The target is a thermonuclease family protein from Roseobacteraceae.

Target sequence: MIELATMLKLFYQMQKLAALAGLLVTIGTASATAGTLRPEQIRVIDGDTIEVDGQSYRLVGYDTPETYFAQCDFELALGTAATERLENLIAGGPLIELKKMPGLDRYNRKLGRLFVGRRNVSEILISENLARPYSGGRRAGWCE

Starting minibinder sequence: MLRERADLALGREVDGYRIRVYLFRNARRALPDRGSPGIYIEITREDEDGRVYRSRRFYPLRPGVLTEAAAEKIAAQMAKHARDLRQDYELVR

Every structure and outcome here is computed by a model, and none is a measurement of binding.

Problem: What happens when the binder's first helix changes from Q to L at position 77?

Solution: The modelled interface deteriorates. Q77 rests against the target's L76, and with leucine the model cannot place the binder confidently. Leucine seems a natural partner for L76, so the polar amide may matter in a way the contacts do not show. The starting sequence remains the working design.

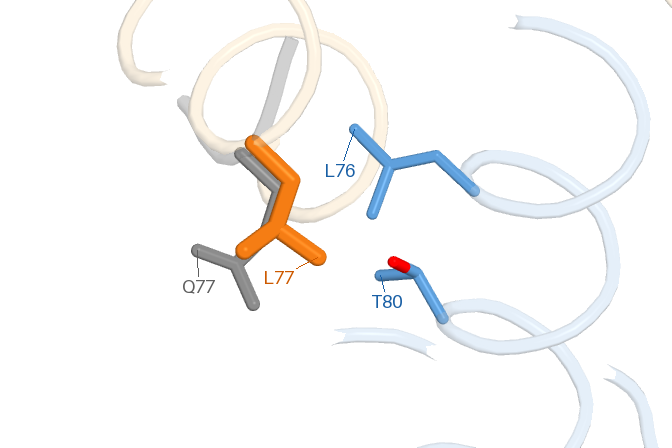
Q to L at position 77, overlaid on the earlier pose, with the old side chain gray, the new one orange and target L76 and T80 blue. Only one of the repeated predictions is pictured each time, with dashes for its possible hydrogen bonds; some don't hold up in repeat predictions, and the text doesn't count them.

Problem: How does the same helix respond to A to R at position 70?

Solution: Predicted affinity falls sharply. The binder's alanine only grazes target E84, and the arginine variant has no reliable pose. Arginine could pair with a glutamate, but the nearby target R85 may repel it. The mutation is dropped.

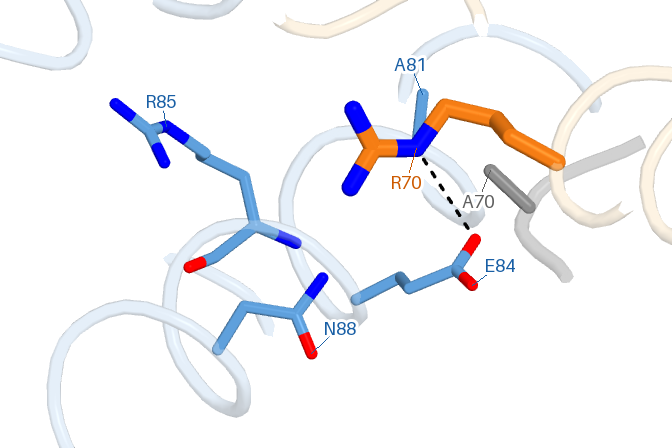
A to R at position 70, with target A81, E84, R85 and N88.

Problem: What about Y to L at position 59, in the fourth strand, together with V to I at position 92, in the fifth?

Solution: Computed binding goes up. Y59 hydrogen-bonds to target D73 and the F74 backbone while packing against F74 and A77. Leucine gives up those bonds, keeps the packing and reaches target L78, a nonpolar patch that plausibly suits it. Binder R57 also gains contact with F74. Position 92 makes no lasting target contact either way, though this trial cannot separate the two mutations. Both enter the working design.

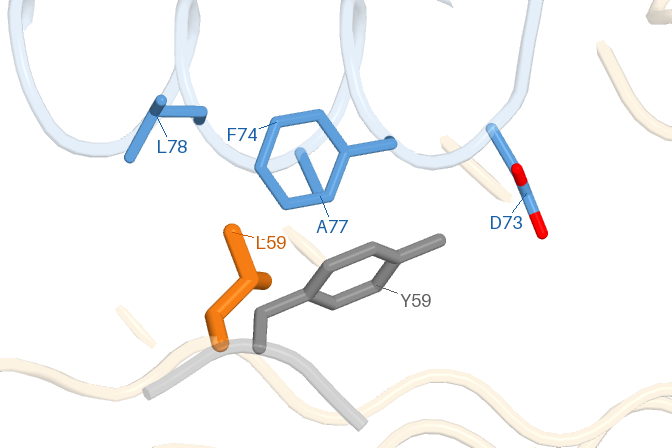
Y to L at position 59, with target D73, F74, A77 and L78.

Problem: What does Q to N at position 87, in a binder loop, do?

Solution: The modelled interface improves. Glutamine simply leans on target D73, whereas asparagine also hydrogen-bonds to its backbone, probably because the shorter side chain positions the amide better. Binder R86 gains packing against target Q71, while binder L61 and Q77 lose touch with target L130 and T80, respectively. N87 is carried forward.

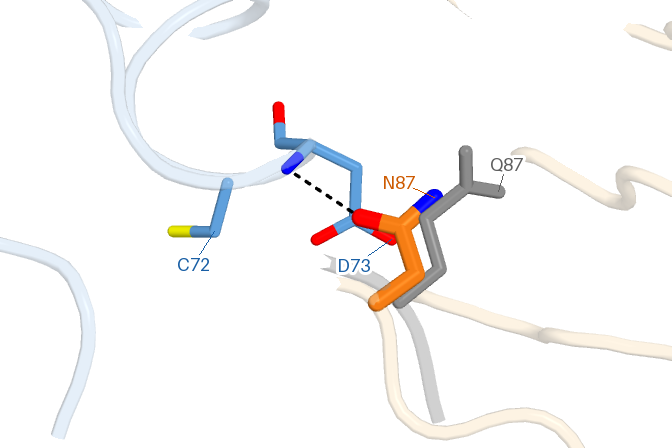
Q to N at position 87, with target C72 and D73.

Problem: And if the next mutation is N to D at position 87?

Solution: The binder is far less likely to bind, by the model, which finds no convincing pose. Aspartate is about the size of asparagine, but its side chain cannot donate a hydrogen bond, and its negative charge would probably clash with target D73. N87 stays.

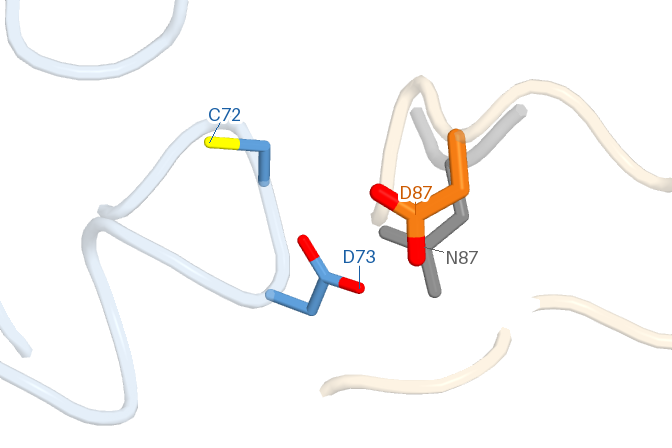
N to D at position 87, overlaid on the earlier pose, with target C72 and D73.

Problem: Back in the helix, what follows from Q to R at position 77 plus M to Y at position 78?

Solution: The pair is expected to hurt badly. Q77 touches target L76, and M78 lies against target D73, L76 and A77. The variant has no dependable placement. Both replacements are larger and may crowd the target helix, but neither can be singled out, and neither is kept.

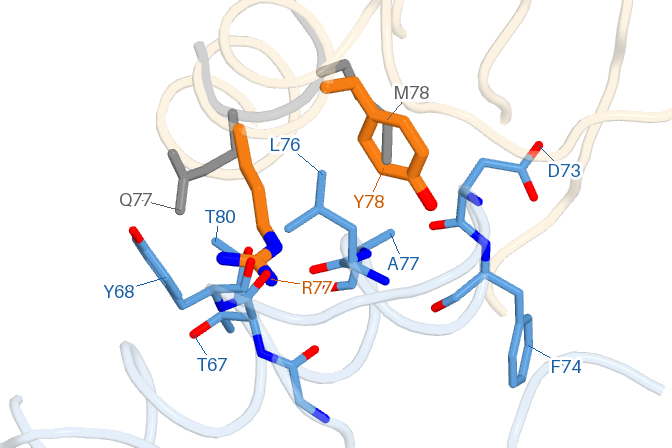
Q to R at position 77 and M to Y at position 78, overlaid on the earlier pose, with target residues including D73, L76, A77 and T80.

Problem: How does K to I at position 73, also in the helix, fare?

Solution: Computed binding drops steeply. K73 forms salt bridges with target E84 and E87. Isoleucine has no charge to offer these acids, which likely explains why the model cannot settle on a pose. The lysine remains.

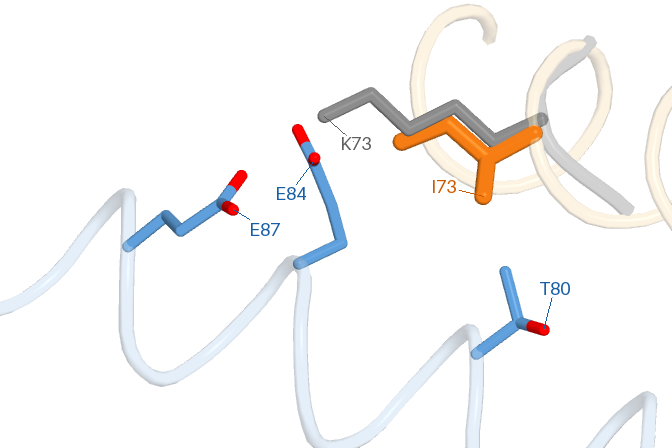
K to I at position 73, overlaid on the earlier pose, with target T80, E84 and E87.

Problem: What comes of I to W at position 41, in the third strand, with V to Y at position 65, in a loop?

Solution: The modelled interface deteriorates greatly. I41 hardly reaches target A77, while tryptophan packs against D73, F74 and A77 and hydrogen-bonds to D73. V65 touches target E128 and L130, but tyrosine keeps only E128. Binder R57 loses its packing on D73, and binder R62 lets go of target S127 and E128. The added bulk may displace useful neighbours, though either mutation could be responsible. Both are discarded.

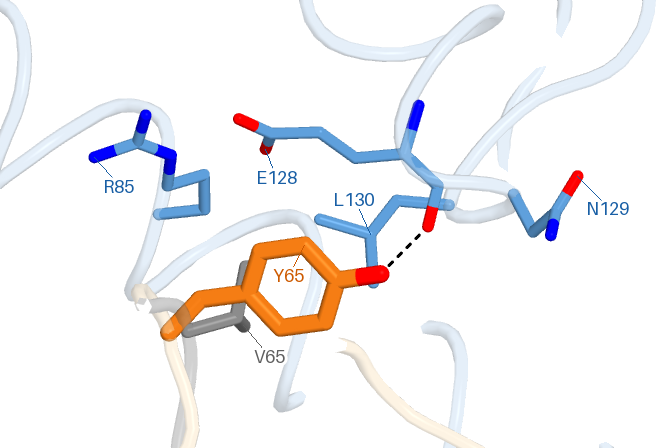
V to Y at position 65, with the old binder overlaid on the new pose, and target R85, E128, N129 and L130.

Problem: What is the effect of M to L at position 78 in the binder's helix?

Solution: Predicted affinity rises. Methionine touches target D73, L76 and A77, and leucine here touches only D73. Elsewhere, binder S55 gains a hydrogen bond to D73 and L61 regains target L130, although R62 loses its bond to the target's S127 backbone. The shorter side chain may let the surrounding surfaces sit better together. It joins the working design.

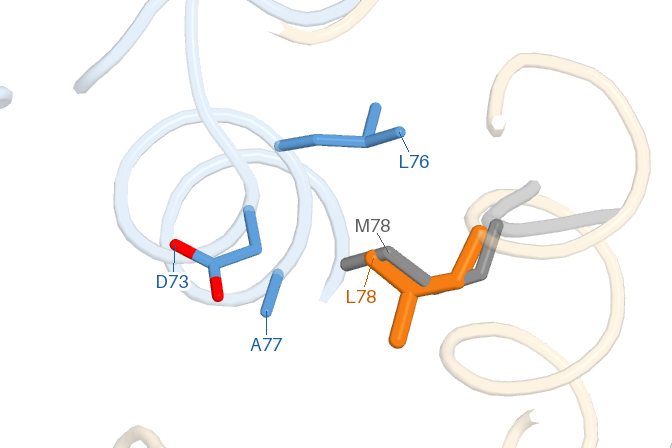
M to L at position 78, with target D73, L76 and A77.

Problem: Next door, what does Q to F at position 77 do?

Solution: Predicted affinity falls a long way, and no trustworthy pose emerges. An aromatic ring could in principle cover target L76, but, like leucine and arginine, it lacks glutamine's neutral amide. The contacts leave the cause open, and Q77 is retained.

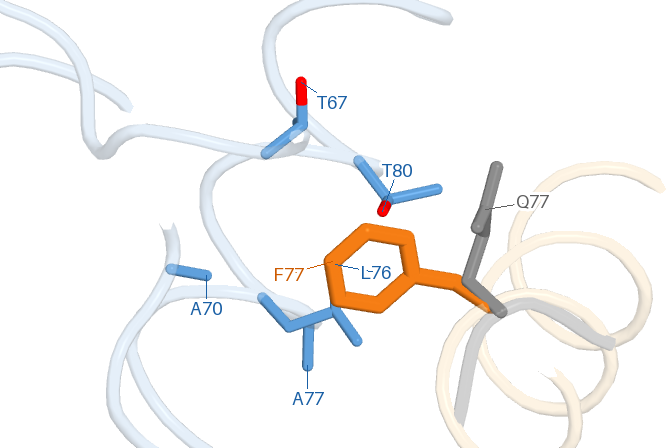
Q to F at position 77, overlaid on the earlier pose, with target residues including L76, A77 and T80.

Problem: How does the third strand take I to P at position 41?

Solution: By the model, binding becomes much less likely. Isoleucine only brushes target A77, yet the proline variant cannot be placed with confidence. Proline lacks the backbone NH that strands use to pair, so the damage may be to the binder's own fold. I41 stays.

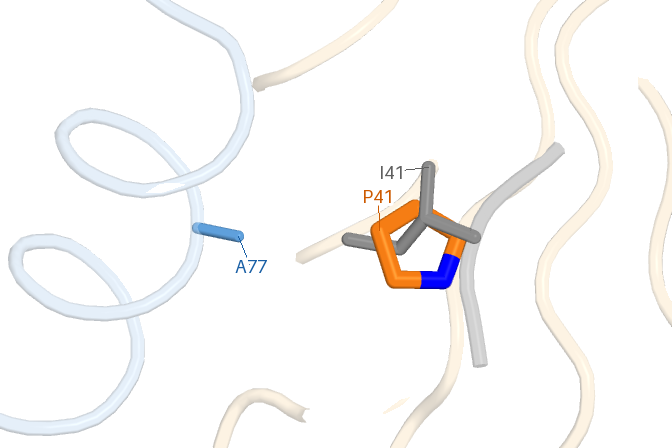
I to P at position 41, overlaid on the earlier pose, with target A77.

Problem: What if the helix gets both K to E at position 73 and Q to L at position 77?

Solution: Computed binding goes far down, leaving no reliable pose. Glutamate would put a negative charge where lysine pairs with target E84 and E87, so repulsion is plausible. Leucine beside target L76 was already unfavorable alone in an earlier design, so the blame cannot be apportioned. The working design is unchanged.

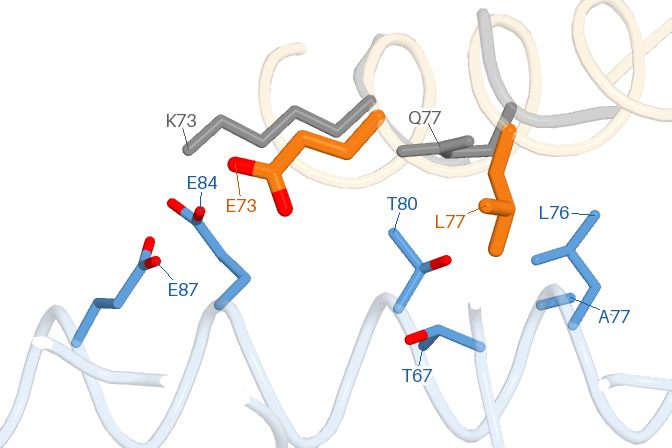
K to E at position 73 and Q to L at position 77, overlaid on the earlier pose, with target residues including L76, E84 and E87.

Problem: In the fourth strand, what results from R to W at position 57?

Solution: This mutation is expected to hurt considerably. Tryptophan keeps arginine's packing on target D73 and F74 and adds A77, and binder I43, L85 and N87 make new contacts with D73. However, arginine's salt bridge to D73 disappears, as does the hydrogen bond from binder S55. The new contacts apparently cannot replace a charged partner for that aspartate, so R57 remains.

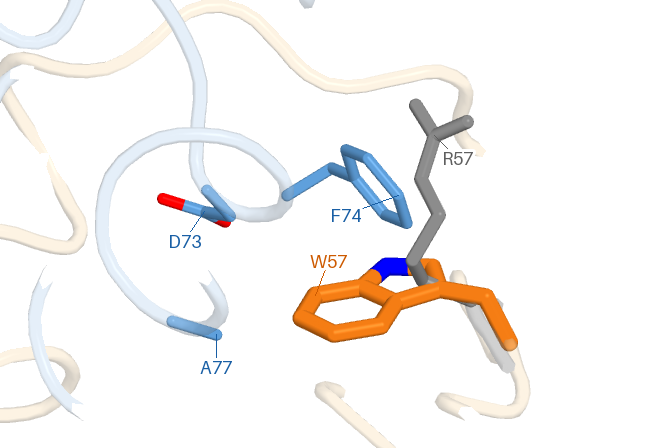
R to W at position 57, with target D73, F74 and A77.

Problem: What happens with L to Y at position 78 of the binder?

Solution: The modelled interface deteriorates severely. Leucine sits against target D73, while tyrosine yields no convincing pose, this time without an accompanying mutation. Since leucine also outdoes methionine, the space probably suits a compact side chain. Leucine is kept.

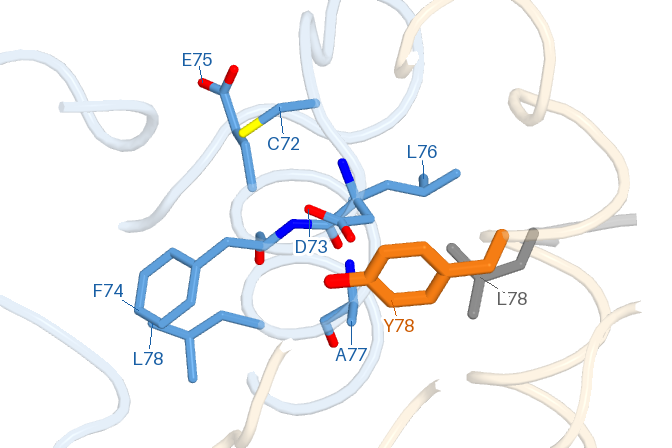
L to Y at position 78, overlaid on the earlier pose, with target C72 through L78.

Problem: How does the helix fare with K to T at position 73?

Solution: Predicted affinity drops markedly. Threonine packs against target T80 and A81 and hydrogen-bonds to E84, but lysine's salt bridges to E84 and E87 are gone. Binder L61 and V65 also lose target L130, and V65 loses E128. Together with the isoleucine result, this suggests that the site needs lysine's reach and charge. K73 stays.

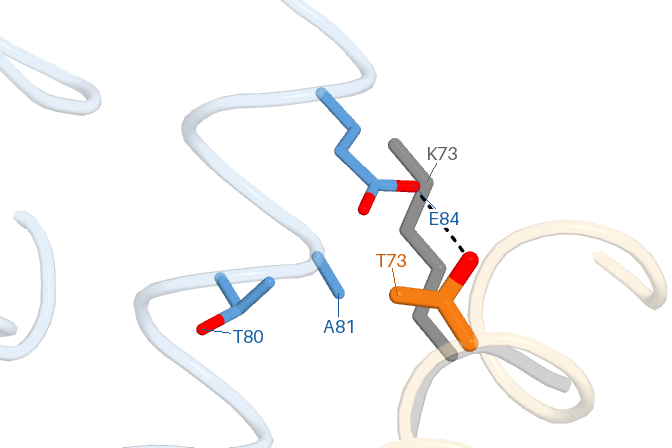
K to T at position 73, with the old binder overlaid on the new pose, and target T80, A81 and E84.

Problem: In the loop after the helix, what does L to Y at position 85 bring?

Solution: The variant is much less likely to bind, by the model. Leucine touches target C72 and L76, and tyrosine spreads onto target A70, Q71 and D73 as well. Meanwhile, binder R86 and N87 lose their hydrogen bonds to the backbone of Q71 and D73, and R57 stops packing on D73. The ring may push the loop out of position. It is not adopted.

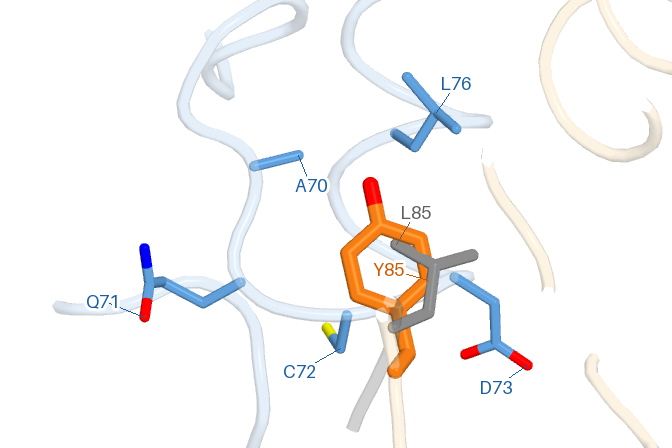
L to Y at position 85, with target A70, Q71, C72, D73 and L76.

Problem: What about L to V at position 85 combined with R to A at position 86?

Solution: Computed binding goes down substantially. Valine still meets target C72 and L76 and adds D73, but A86 loses R86's backbone hydrogen bond with target Q71. Binder R57 stops packing on D73, though R62 and Q77 regain target S127 and T80. Alanine has the same backbone groups as arginine, so the loop has probably shifted, through either mutation or both. Neither is carried forward.

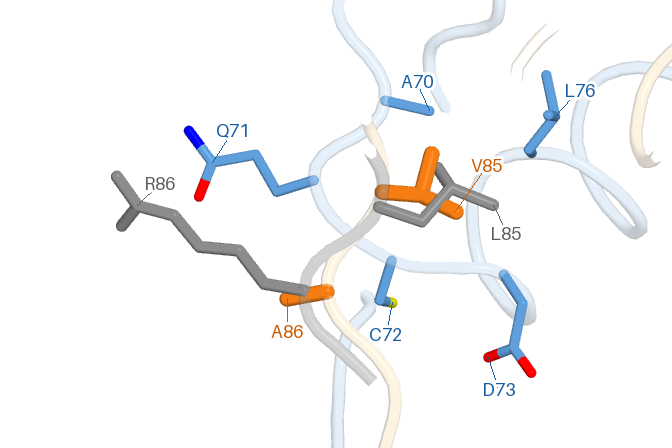
L to V at position 85 and R to A at position 86, with target A70, Q71, C72, D73 and L76.

Problem: How does the binder's helix respond to A to M at position 70?

Solution: The mutation is expected to help. Where alanine just skims target E84, methionine packs against A81 and E84. Binder V65 gains target R85 but loses L130, binder L85 gains D73, and R62 loses E128. Methionine seems to fill the gap without bringing arginine's positive charge near R85, and it enters the working design.

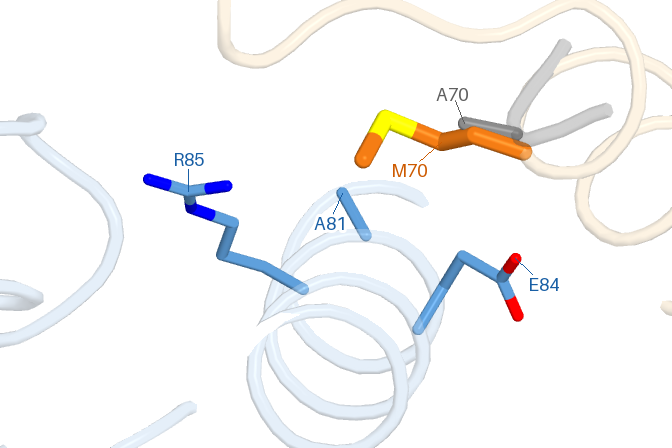
A to M at position 70, with target A81, E84 and R85.

This design is the best of the run, with a confidently modelled interface and predicted binding far better than the start. It carries Y to L at position 59, A to M at position 70, M to L at position 78, Q to N at position 87 and V to I at position 92.

Final sequence: MLRERADLALGREVDGYRIRVYLFRNARRALPDRGSPGIYIEITREDEDGRVYRSRRFLPLRPGVLTEAMAEKIAAQLAKHARDLRNDYELIR

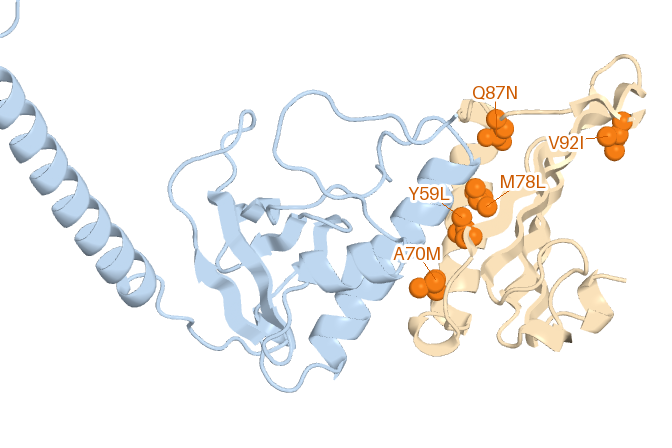
The final complex, with the target pale blue, the binder pale orange and side chains that differ from the start as orange spheres.

The predictions favor a binder that gives this target's acids suitable partners. Target D73 takes a salt bridge from binder R57, a hydrogen bond from S55 and a bond to its backbone from the short, neutral N87. Target E84 and E87 call for the long, positive K73.

Around these anchors, the model prefers nonpolar side chains of moderate size: binder L59 on target F74, A77 and L78, M70 on A81 and E84, I74 on A77 and T80, and leucine at position 78 on D73 and L76. Target L76 is also covered by binder H81, L85 and Q77, where glutamine fares better than every replacement tried. At the edges, binder L61 and V65 touch target L130 and E128, and R86 pairs with the backbone of Q71.

The predictions argue against removing the positive charge at binder position 57 or 73, and against aspartate at 87, arginine at 70, proline at 41 or aromatic rings at 77, 78 and 85. Extra contact is not expected to help when it costs a salt bridge or the loop's hydrogen bonds to the target backbone.